# Designing a minibinder for a Spiroplasma PPC domain

The target is a PPC domain-containing DNA-binding protein from an unclassified Spiroplasma.

Target sequence: MKLKMLQSNVYALRLEVEEEIVSTLEKIMLEKQWGFCQIQGIGAVKNCTLGYYVLERQDYDWVTISEMLELTSAMGSIAWDAMNPNIPLVHCHITVGNSEHKPFAGHLKSADIALTGEFFITVVSKEKVFRKIIPPHNIKLWDLN

Starting minibinder: SFIDRLKDALRRYLARLDGPDGDSERRLLRSLIEGDSPRDRRLAVIYAAIQAEHYGIAAPQGDSPEAAYRALSAVLDRRQ

Modelled complex:
């Protein structure tokens, strides 16, 4: 990957072939020790795993699409785990398009870069912002208190 | 080498992680252990030192594989 500071709190990130989006963002966060980030980007991916949260089961349904897809939007944040404050947590939703221009969208679990990934990272806080399970929910949410 | 010993200590640490709250940490650790780039090795050292300090064993300053290995091993030997 290539990372370039554009302003004091704004970076351009170019992901390279075979890099996995979520783990690469986690590694950047671990190295930089930023408090809280907003992310957005585009590119091309393969082996994309998307989730849909099924409310009545309180759990995700996952699908993996092995073929190359256009990454037409990625939007999300990088925070920290309240239970283990040194673990970055990427929360990102994406839309992808296949060779027939049909869209698929969901919660990003993982996707490998097939050509390039072009992201902006905005560091929005010096202080760590945490995610934790807040009842009655069973998924980690921003703890803004 | 101390980086190999550190990766073995990280595998032992990974094996101790339980429950759904540990899923993100387990995935990150697997990526650092399985990675062989200079960046992955540096991050493995950094992560081990940070986690050792989180559990109360300070590592000496610097990105030493030996220092990180010794600190993490001390955490593992404490029986939590």
């Amino acid at each position: 990957m290539k990372l370039k500071m554009l302003q004091s709190n704004v970076y351009a990130l170019r992901l390279e072939v075979e890099e996995e989006i979520v783990s690469t963002l986690e590694k950047i966060m671990l190295e930089k020790q930023w408090g809280f980030c907003q992310i957005q980007g585009i590119g091309a991916v393969k082996n994309c795993t998307l989730g849909y949260y099924v409310l009545e089961r309180q759990d995700y349904d996952w699908v993996t699409i092995s073929e190359m897809l256009e990454l037409t939007s990625a939007m999300g944040s990088i925070a920290w785990d309240a239970m283990n404050p040194n673990i970055p947590l990427v929360h990102c939703h994406i839309t992808v398009g296949n060779s027939e221009h049909k869209p698929f969208a969901g919660h990003l679990k993982s996707a490998d870069i097939a050509l390039t990934g072009e992201f902006f990272i905005t560091v929005v806080s010096k202080e760590k912002v945490f995610r934790k399970i807040i009842p009655p929910h069973n998924i980690k949410l921003w703890d803004l208190n | 080498s101390f980086i190999d010993r550190l990766k073995d200590a990280l595998r032992r640490y990974l094996a101790r992680l339980d429950g759904p709250d540990g899923d993100s940490e387990r995935r990150l650790l697997r990526s650092l252990i399985e990675g062989d780039s200079p960046r992955d090795r540096r991050l493995a050292v950094i992560y081990a030192a940070i986690q050792a300090e989180h559990y109360g064993i300070a590592a000496p300053q610097g990105d030493s594989p030996e220092a990180a290995y010794r600190a993490l091993s001390a955490v593992l030997d404490r029986r939590q």

Every structure here is a model, and every effect on binding comes from computational scoring rather than experiment.

## 1. What do Ser24→Ala and Ile50→Gly do together?

The mutant ranks better than the starting design, and both substitutions are kept. In the binder's helix 2, Ala24 only grazes the target, as serine did. In helix 3, Ile50 rested against Asn86 in a target loop, whereas Gly50 hydrogen-bonds to it through the backbone.

The binder's Tyr47 also reaches Asn86, its His54 moves from the target's Pro85 to Asn84, and its Glu25 loses a hydrogen bond to Asn84. Removing bulk may let the loop settle closer, though neither substitution is tested alone.

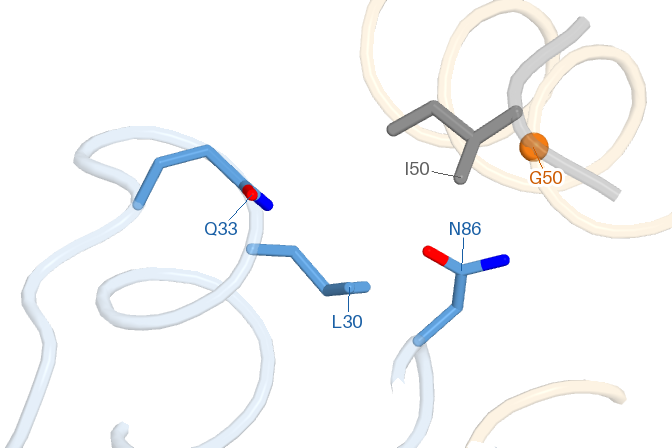
Ile50→Gly near the target's Leu30, Gln33 and Asn86, with the old side chain in gray, the new in orange and target residues in blue. Here and below, any dashes link polar atoms that lie close in one sampled model; the text counts only contacts that most of the models share.

## 2. How does Arg27→Lys fare in helix 2?

It scores below the best design so far. Arg27 lies against the target's Val22 and forms a salt bridge with Glu26. Lysine keeps the charge but pairs with the target's Glu20 instead, giving up both contacts. Arginine's longer reach and broad guanidinium group probably fit this spot better, so it stays.

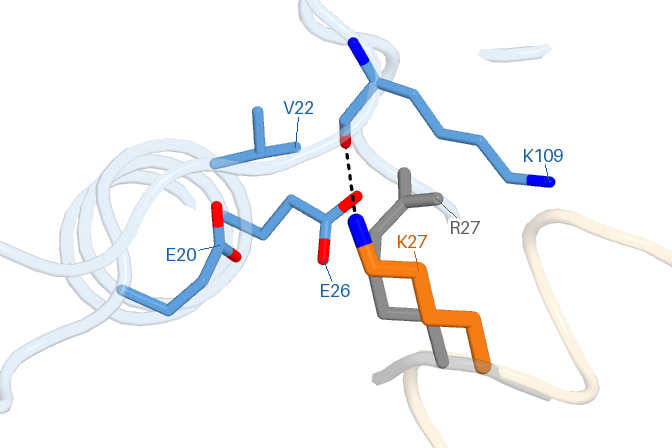
Arg27→Lys with the target's Glu20, Val22, Glu26 and Lys109.

## 3. What follows from Asp40→Lys and Arg42→Asn?

This pair is predicted to be severely damaging and is dropped. In helix 3, Asp40 and Arg42 form salt bridges with Lys27 and Glu31, respectively, on a target helix. The mutant cannot be placed reliably on the target, so its contacts are unknown. Plausibly, Lys40 repels Lys27 while neutral Asn42 cannot replace the attraction to Glu31.

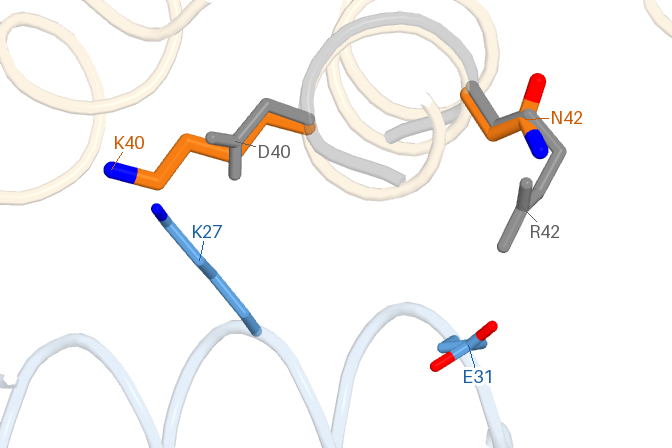
Asp40→Lys and Arg42→Asn laid onto the earlier design's pose, beside the target's Lys27 and Glu31.

## 4. What is the effect of Leu28→Met?

The mutant ranks worse, so leucine remains. Leu28, in helix 2, makes a hydrophobic contact with the target's Leu30. Methionine keeps it and also reaches Glu26 and Pro88, so the contacts do not explain the loss. Its flexible chain may simply cost more to hold in place.

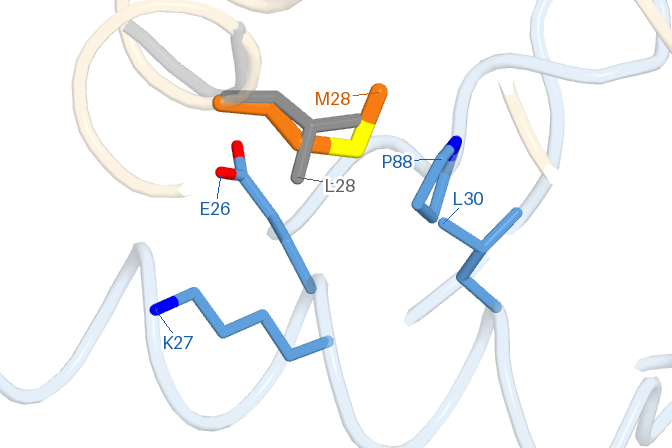
Leu28→Met among the target's Glu26, Lys27, Leu30 and Pro88.

## 5. Where do Leu28→Gln and Arg39→Lys lead?

They score far below the best design so far, and neither is kept. Leu28 covers the target's Leu30, and Arg39, in helix 3, pairs with Glu31. No dependable binding arrangement emerges for the mutant. A polar amide could be a poor partner for Leu30, and lysine may reach Glu31 less well, but the two effects cannot be separated.

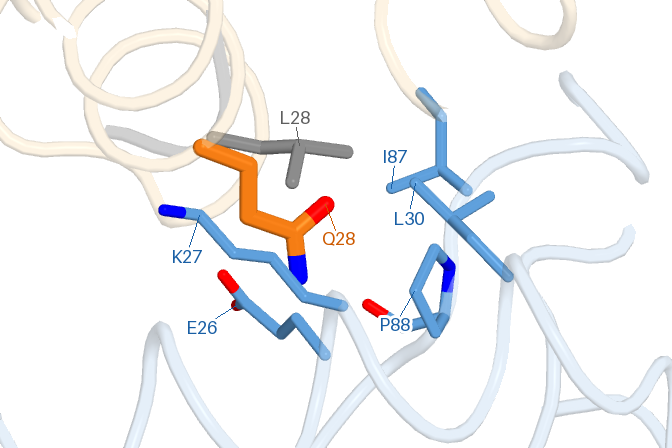
Leu28→Gln laid onto the earlier design's pose, near the target's Leu30, Ile87 and Pro88.

## 6. How do Asp40→Tyr and Gln51→His affect the complex?

Together they are predicted to destabilize it greatly, and both are discarded. Tyr40 lies against the target's Lys27 but lacks aspartate's charge for a salt bridge. Further along helix 3, Gln51 hydrogen-bonds to the target's Asn84 and Asn86, which histidine only brushes.

Binder Gly50 also loses its bond to Asn86. Glu25 and Tyr47 gain hydrogen bonds to the same loop, but these apparently cannot compensate.

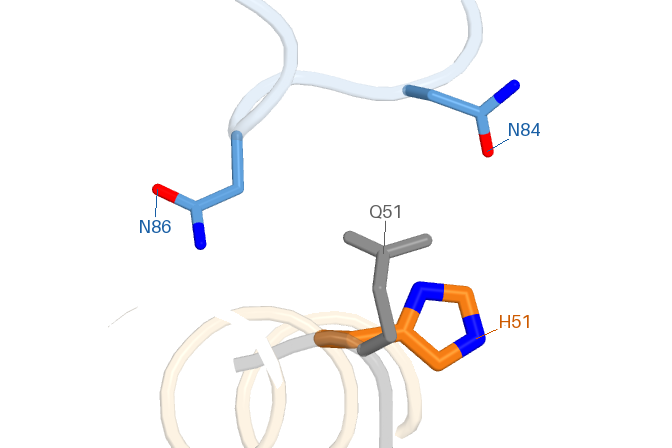
Gln51→His beside the target's Asn84 and Asn86.

## 7. What about Glu25→Leu with Leu28→Phe?

The mutant ranks far worse and is set aside. These helix 2 positions normally touch the target's Ile87 and Leu30, respectively, but the mutant's placement is too uncertain to read new contacts. Both partners are hydrophobic, so matching that character is evidently not enough. The ring may crowd the site, or glutamate's polar end may be missed.

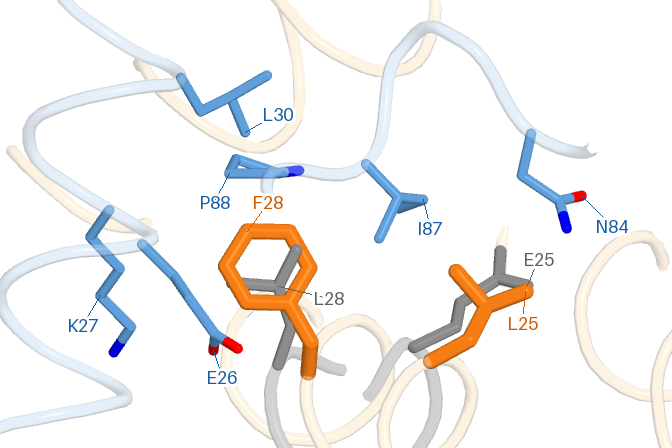
Glu25→Leu and Leu28→Phe, with target residues including Leu30, Asn84, Ile87 and Pro88.

## 8. What comes of Arg39→Phe and His54→Phe?

The pair is predicted to be advantageous and joins the best design so far. Phe39 gives up arginine's salt bridge with the target's Glu31 and spreads across Met1, Lys27 and Glu31. Charged side chains have hydrocarbon stems that a ring can lie against, and the binder's Arg42 still supplies a charge for Glu31.

Further along helix 3, Phe54 keeps histidine's contact with the target's Asn84 and adds Pro85. The binder's Ile46 also meets the target's Leu30. Broader nonpolar contact is a likely reason for the gain, though either ring could be responsible.

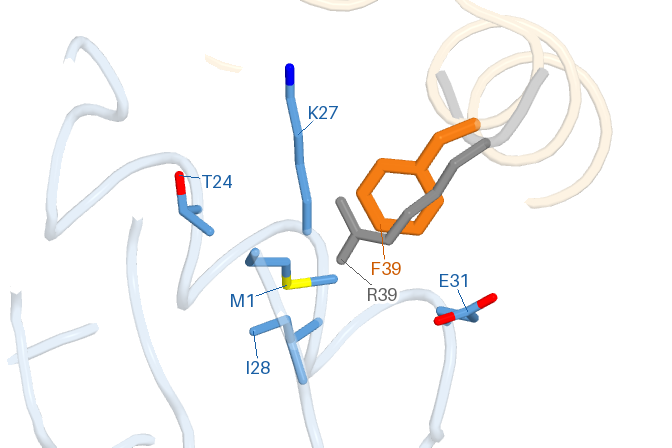
Arg39→Phe with the target's Met1, Thr24, Lys27, Ile28 and Glu31.

## 9. What does Gly19→Ser do?

It is predicted to be tolerated, scoring about the same, and is not carried forward. Position 19 sits in a binder loop, where neither residue touches the target consistently. The binder's Leu32 gains contact with the target's Lys27, without evident benefit.

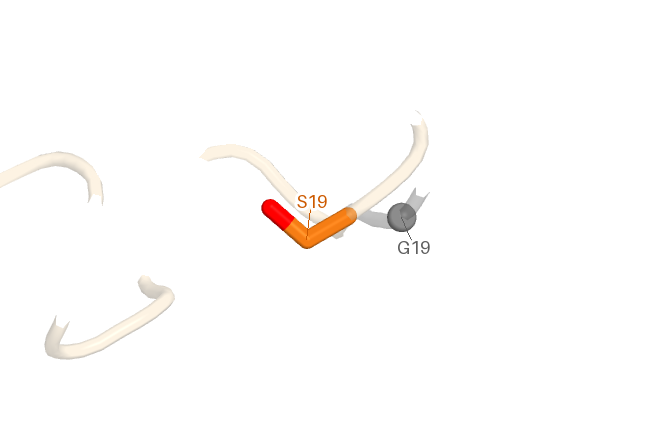
Gly19→Ser, with no target residue close enough to draw.

## 10. How does Gln51→Leu compare?

Leucine scores below glutamine, which is retained. Gln51 hydrogen-bonds to the target's Asn84 and Asn86, while Leu51 only skims them. An amide can both donate and accept hydrogen bonds, and a hydrocarbon side chain can do neither. The earlier mutant containing histidine lost these bonds too, suggesting that glutamine's geometry matters as well as its polarity.

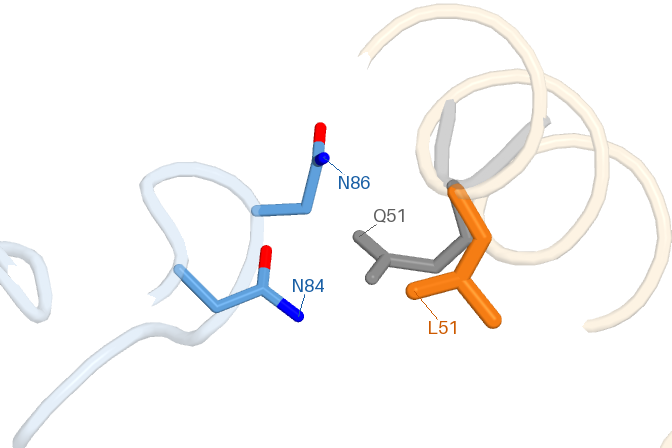
Gln51→Leu beside the target's Asn84 and Asn86.

## 11. What happens with Phe39→Arg and Leu43→Met?

A large destabilization is predicted, so neither is adopted. Arg39 recovers its salt bridge with the target's Glu31 and still touches Met1, but leaves Lys27. One turn along helix 3, Met43 meets the same target residues as leucine: Lys27, Leu30 and Glu31. The binder's Ile46 loses its contact with Leu30.

The result fits a preference for the ring at 39, although methionine may also fill its site less snugly.

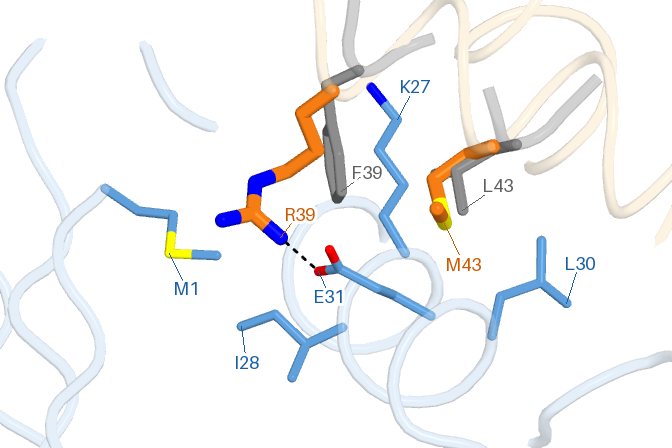
Phe39→Arg and Leu43→Met near the target's Met1, Lys27, Leu30 and Glu31.

## 12. What do Gly22→His and Leu32→Phe change?

This mutant ranks better, and both substitutions are carried forward. Loop position 22 has no lasting target contact before or after. In helix 2, Phe32 only brushes the target's Lys27 and Leu30, as leucine did.

Elsewhere in the binder, Ser31 switches to a backbone hydrogen bond with Lys27, Ile46 reaches the target's Glu31, and Gln51 loses its bond to Asn84. These small shifts do not clearly explain the gain.

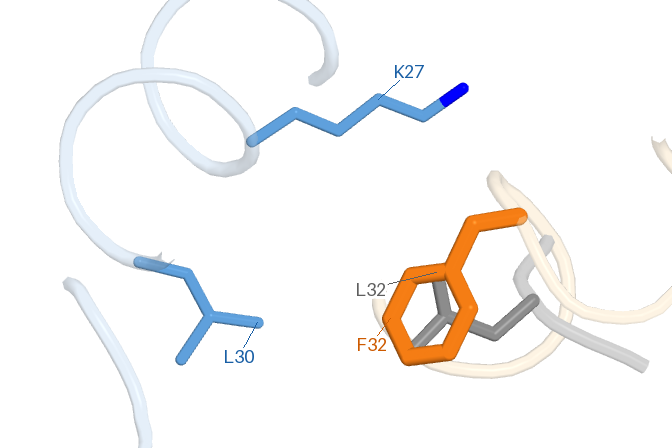
Leu32→Phe near the target's Lys27 and Leu30.

## 13. What is the result of Tyr13→Ile in helix 1?

It scores above the best design so far and is kept. Neither side chain contacts the target steadily, so the effect is probably indirect, perhaps through how the binder's helices sit together.

The binder's Asp21 gains a backbone hydrogen bond to the target's Lys140, Leu28 reaches Pro88, and Ser31 returns to its earlier bond with Lys27. Meanwhile, binder residues Ile46 and Tyr47 lose contact with Glu31 and Leu30, respectively.

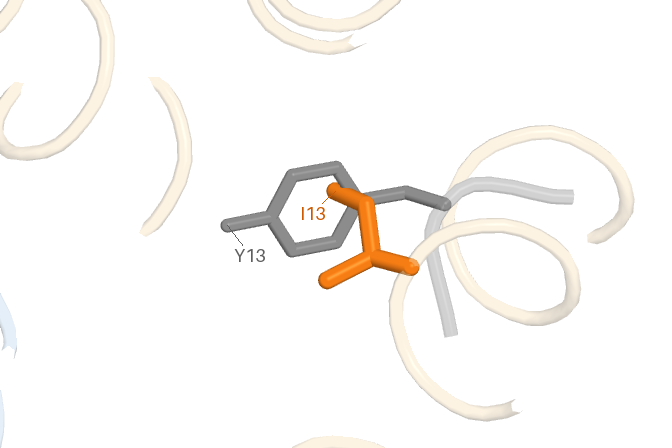
Tyr13→Ile, with no target residue near enough to show.

## 14. How do Leu28→Phe and Ser31→Gln fare?

They are predicted to be highly damaging and are not retained. Leu28 fits against the target's Glu26, Leu30 and Pro88, whereas Phe28 touches Leu30 and Ile87. Also in helix 2, Gln31 loses serine's hydrogen bond to the target's Lys27.

The whole binder shifts, bringing its Pro20 and Asp21 against the target's Tyr60, Asn138 and Ile139 and breaking the salt bridges of Asp40 and Arg42. The larger side chains may push it out of position. Both mutants containing Phe28 fare badly, though each carries a second substitution.

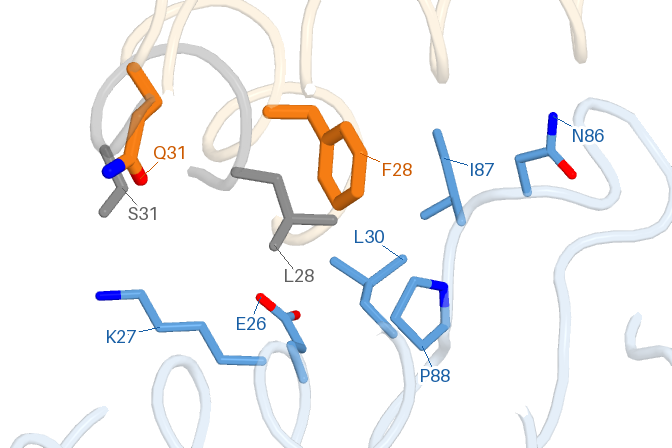
Leu28→Phe and Ser31→Gln, with target residues including Glu26, Lys27, Leu30, Ile87 and Pro88.

## 15. What follows from Phe39→Ile and Arg42→Ile?

The mutant ranks worse, leaving the best design so far unchanged. Phe39 covers the target's Met1, Lys27 and Glu31, and Arg42 pairs with Glu31. Neither isoleucine holds any target contact. This short, branched side chain probably lacks the reach needed here, and it offers Glu31 no charge.

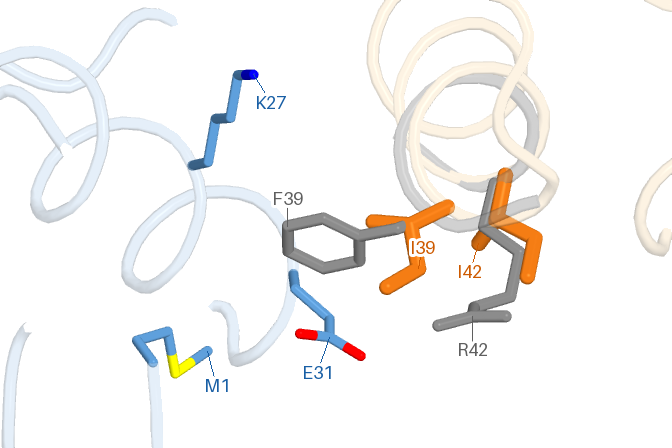
Phe39→Ile and Arg42→Ile beside the target's Met1, Lys27 and Glu31.

## 16. What does Leu10→Met do in helix 1?

The predicted effect is neutral, and leucine stays. Neither residue has a regular partner on the target. The binder's His22 picks up a contact with the target's Met83, and Leu28 one with Lys27, but these bring no clear advantage.

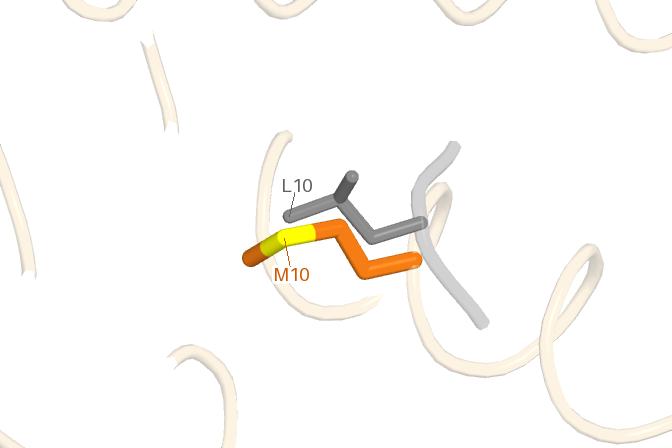
Leu10→Met, with no target residue within drawing range.

## 17. What comes of Asp40→Tyr with Leu43→Ile?

The pair scores far below the best design so far and is dropped. Tyr40 again replaces the salt bridge to the target's Lys27 with an uncharged contact. Ile43 keeps the target's Leu30 and Glu31 but loses Lys27, perhaps because it branches closer to the backbone than leucine. Both substitutions thus appear to loosen the hold on the same lysine.

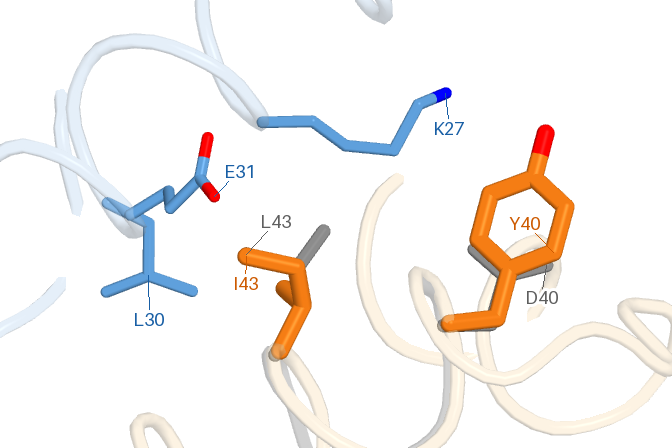
Asp40→Tyr and Leu43→Ile with the target's Lys27, Leu30 and Glu31.

## What does this target want from a binder?

The best design overall is mutant 13, which ranks far better than the start and has a confidently predicted interface. It carries Tyr13→Ile, Gly22→His, Ser24→Ala, Leu32→Phe, Arg39→Phe, Ile50→Gly and His54→Phe.

Final sequence: SFIDRLKDALRRILARLDGPDHDAERRLLRSFIEGDSPFDRRLAVIYAAGQAEFYGIAAPQGDSPEAAYRALSAVLDRRQ

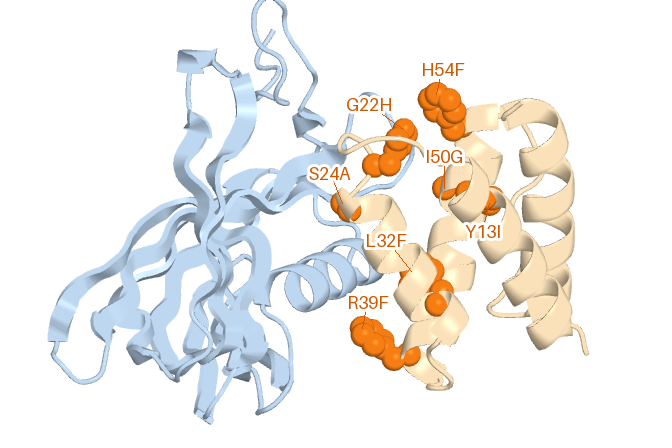
The final complex, with the target in pale blue, the binder in pale orange and side chains that differ from the start as orange spheres.

Against the target's helix, the predictions favor complementary charges: binder Arg27 for Glu26, Asp40 for Lys27 and Arg42 for Glu31. Between them, they favor leucines at binder positions 28 and 43 over the target's Leu30, a small hydrogen-bonding Ser31 by Lys27, and a phenylalanine at 39 spanning Met1, Lys27 and Glu31.

Along the target's loop from Asn84 to Ile87, the favored binder has a glycine at 50, Phe54 against Pro85, and Glu25 and Tyr47 against Ile87. Its Ile46 touches Leu30 and makes a backbone hydrogen bond to Asn86, while Asp21 makes one to Lys140. Glutamine is preferred to leucine at 51, although its bonds are not among the final model's main contacts. Away from the interface, isoleucine is favored over tyrosine at 13.

The predictions argue against removing the charges at binder positions 40 and 42, enlarging 28 and 31, or replacing the ring at 39, though most of that evidence comes from paired substitutions. Even the conservative Arg27→Lys and Leu28→Met rank worse on their own, suggesting that this surface selects for shape as well as charge and hydrophobicity.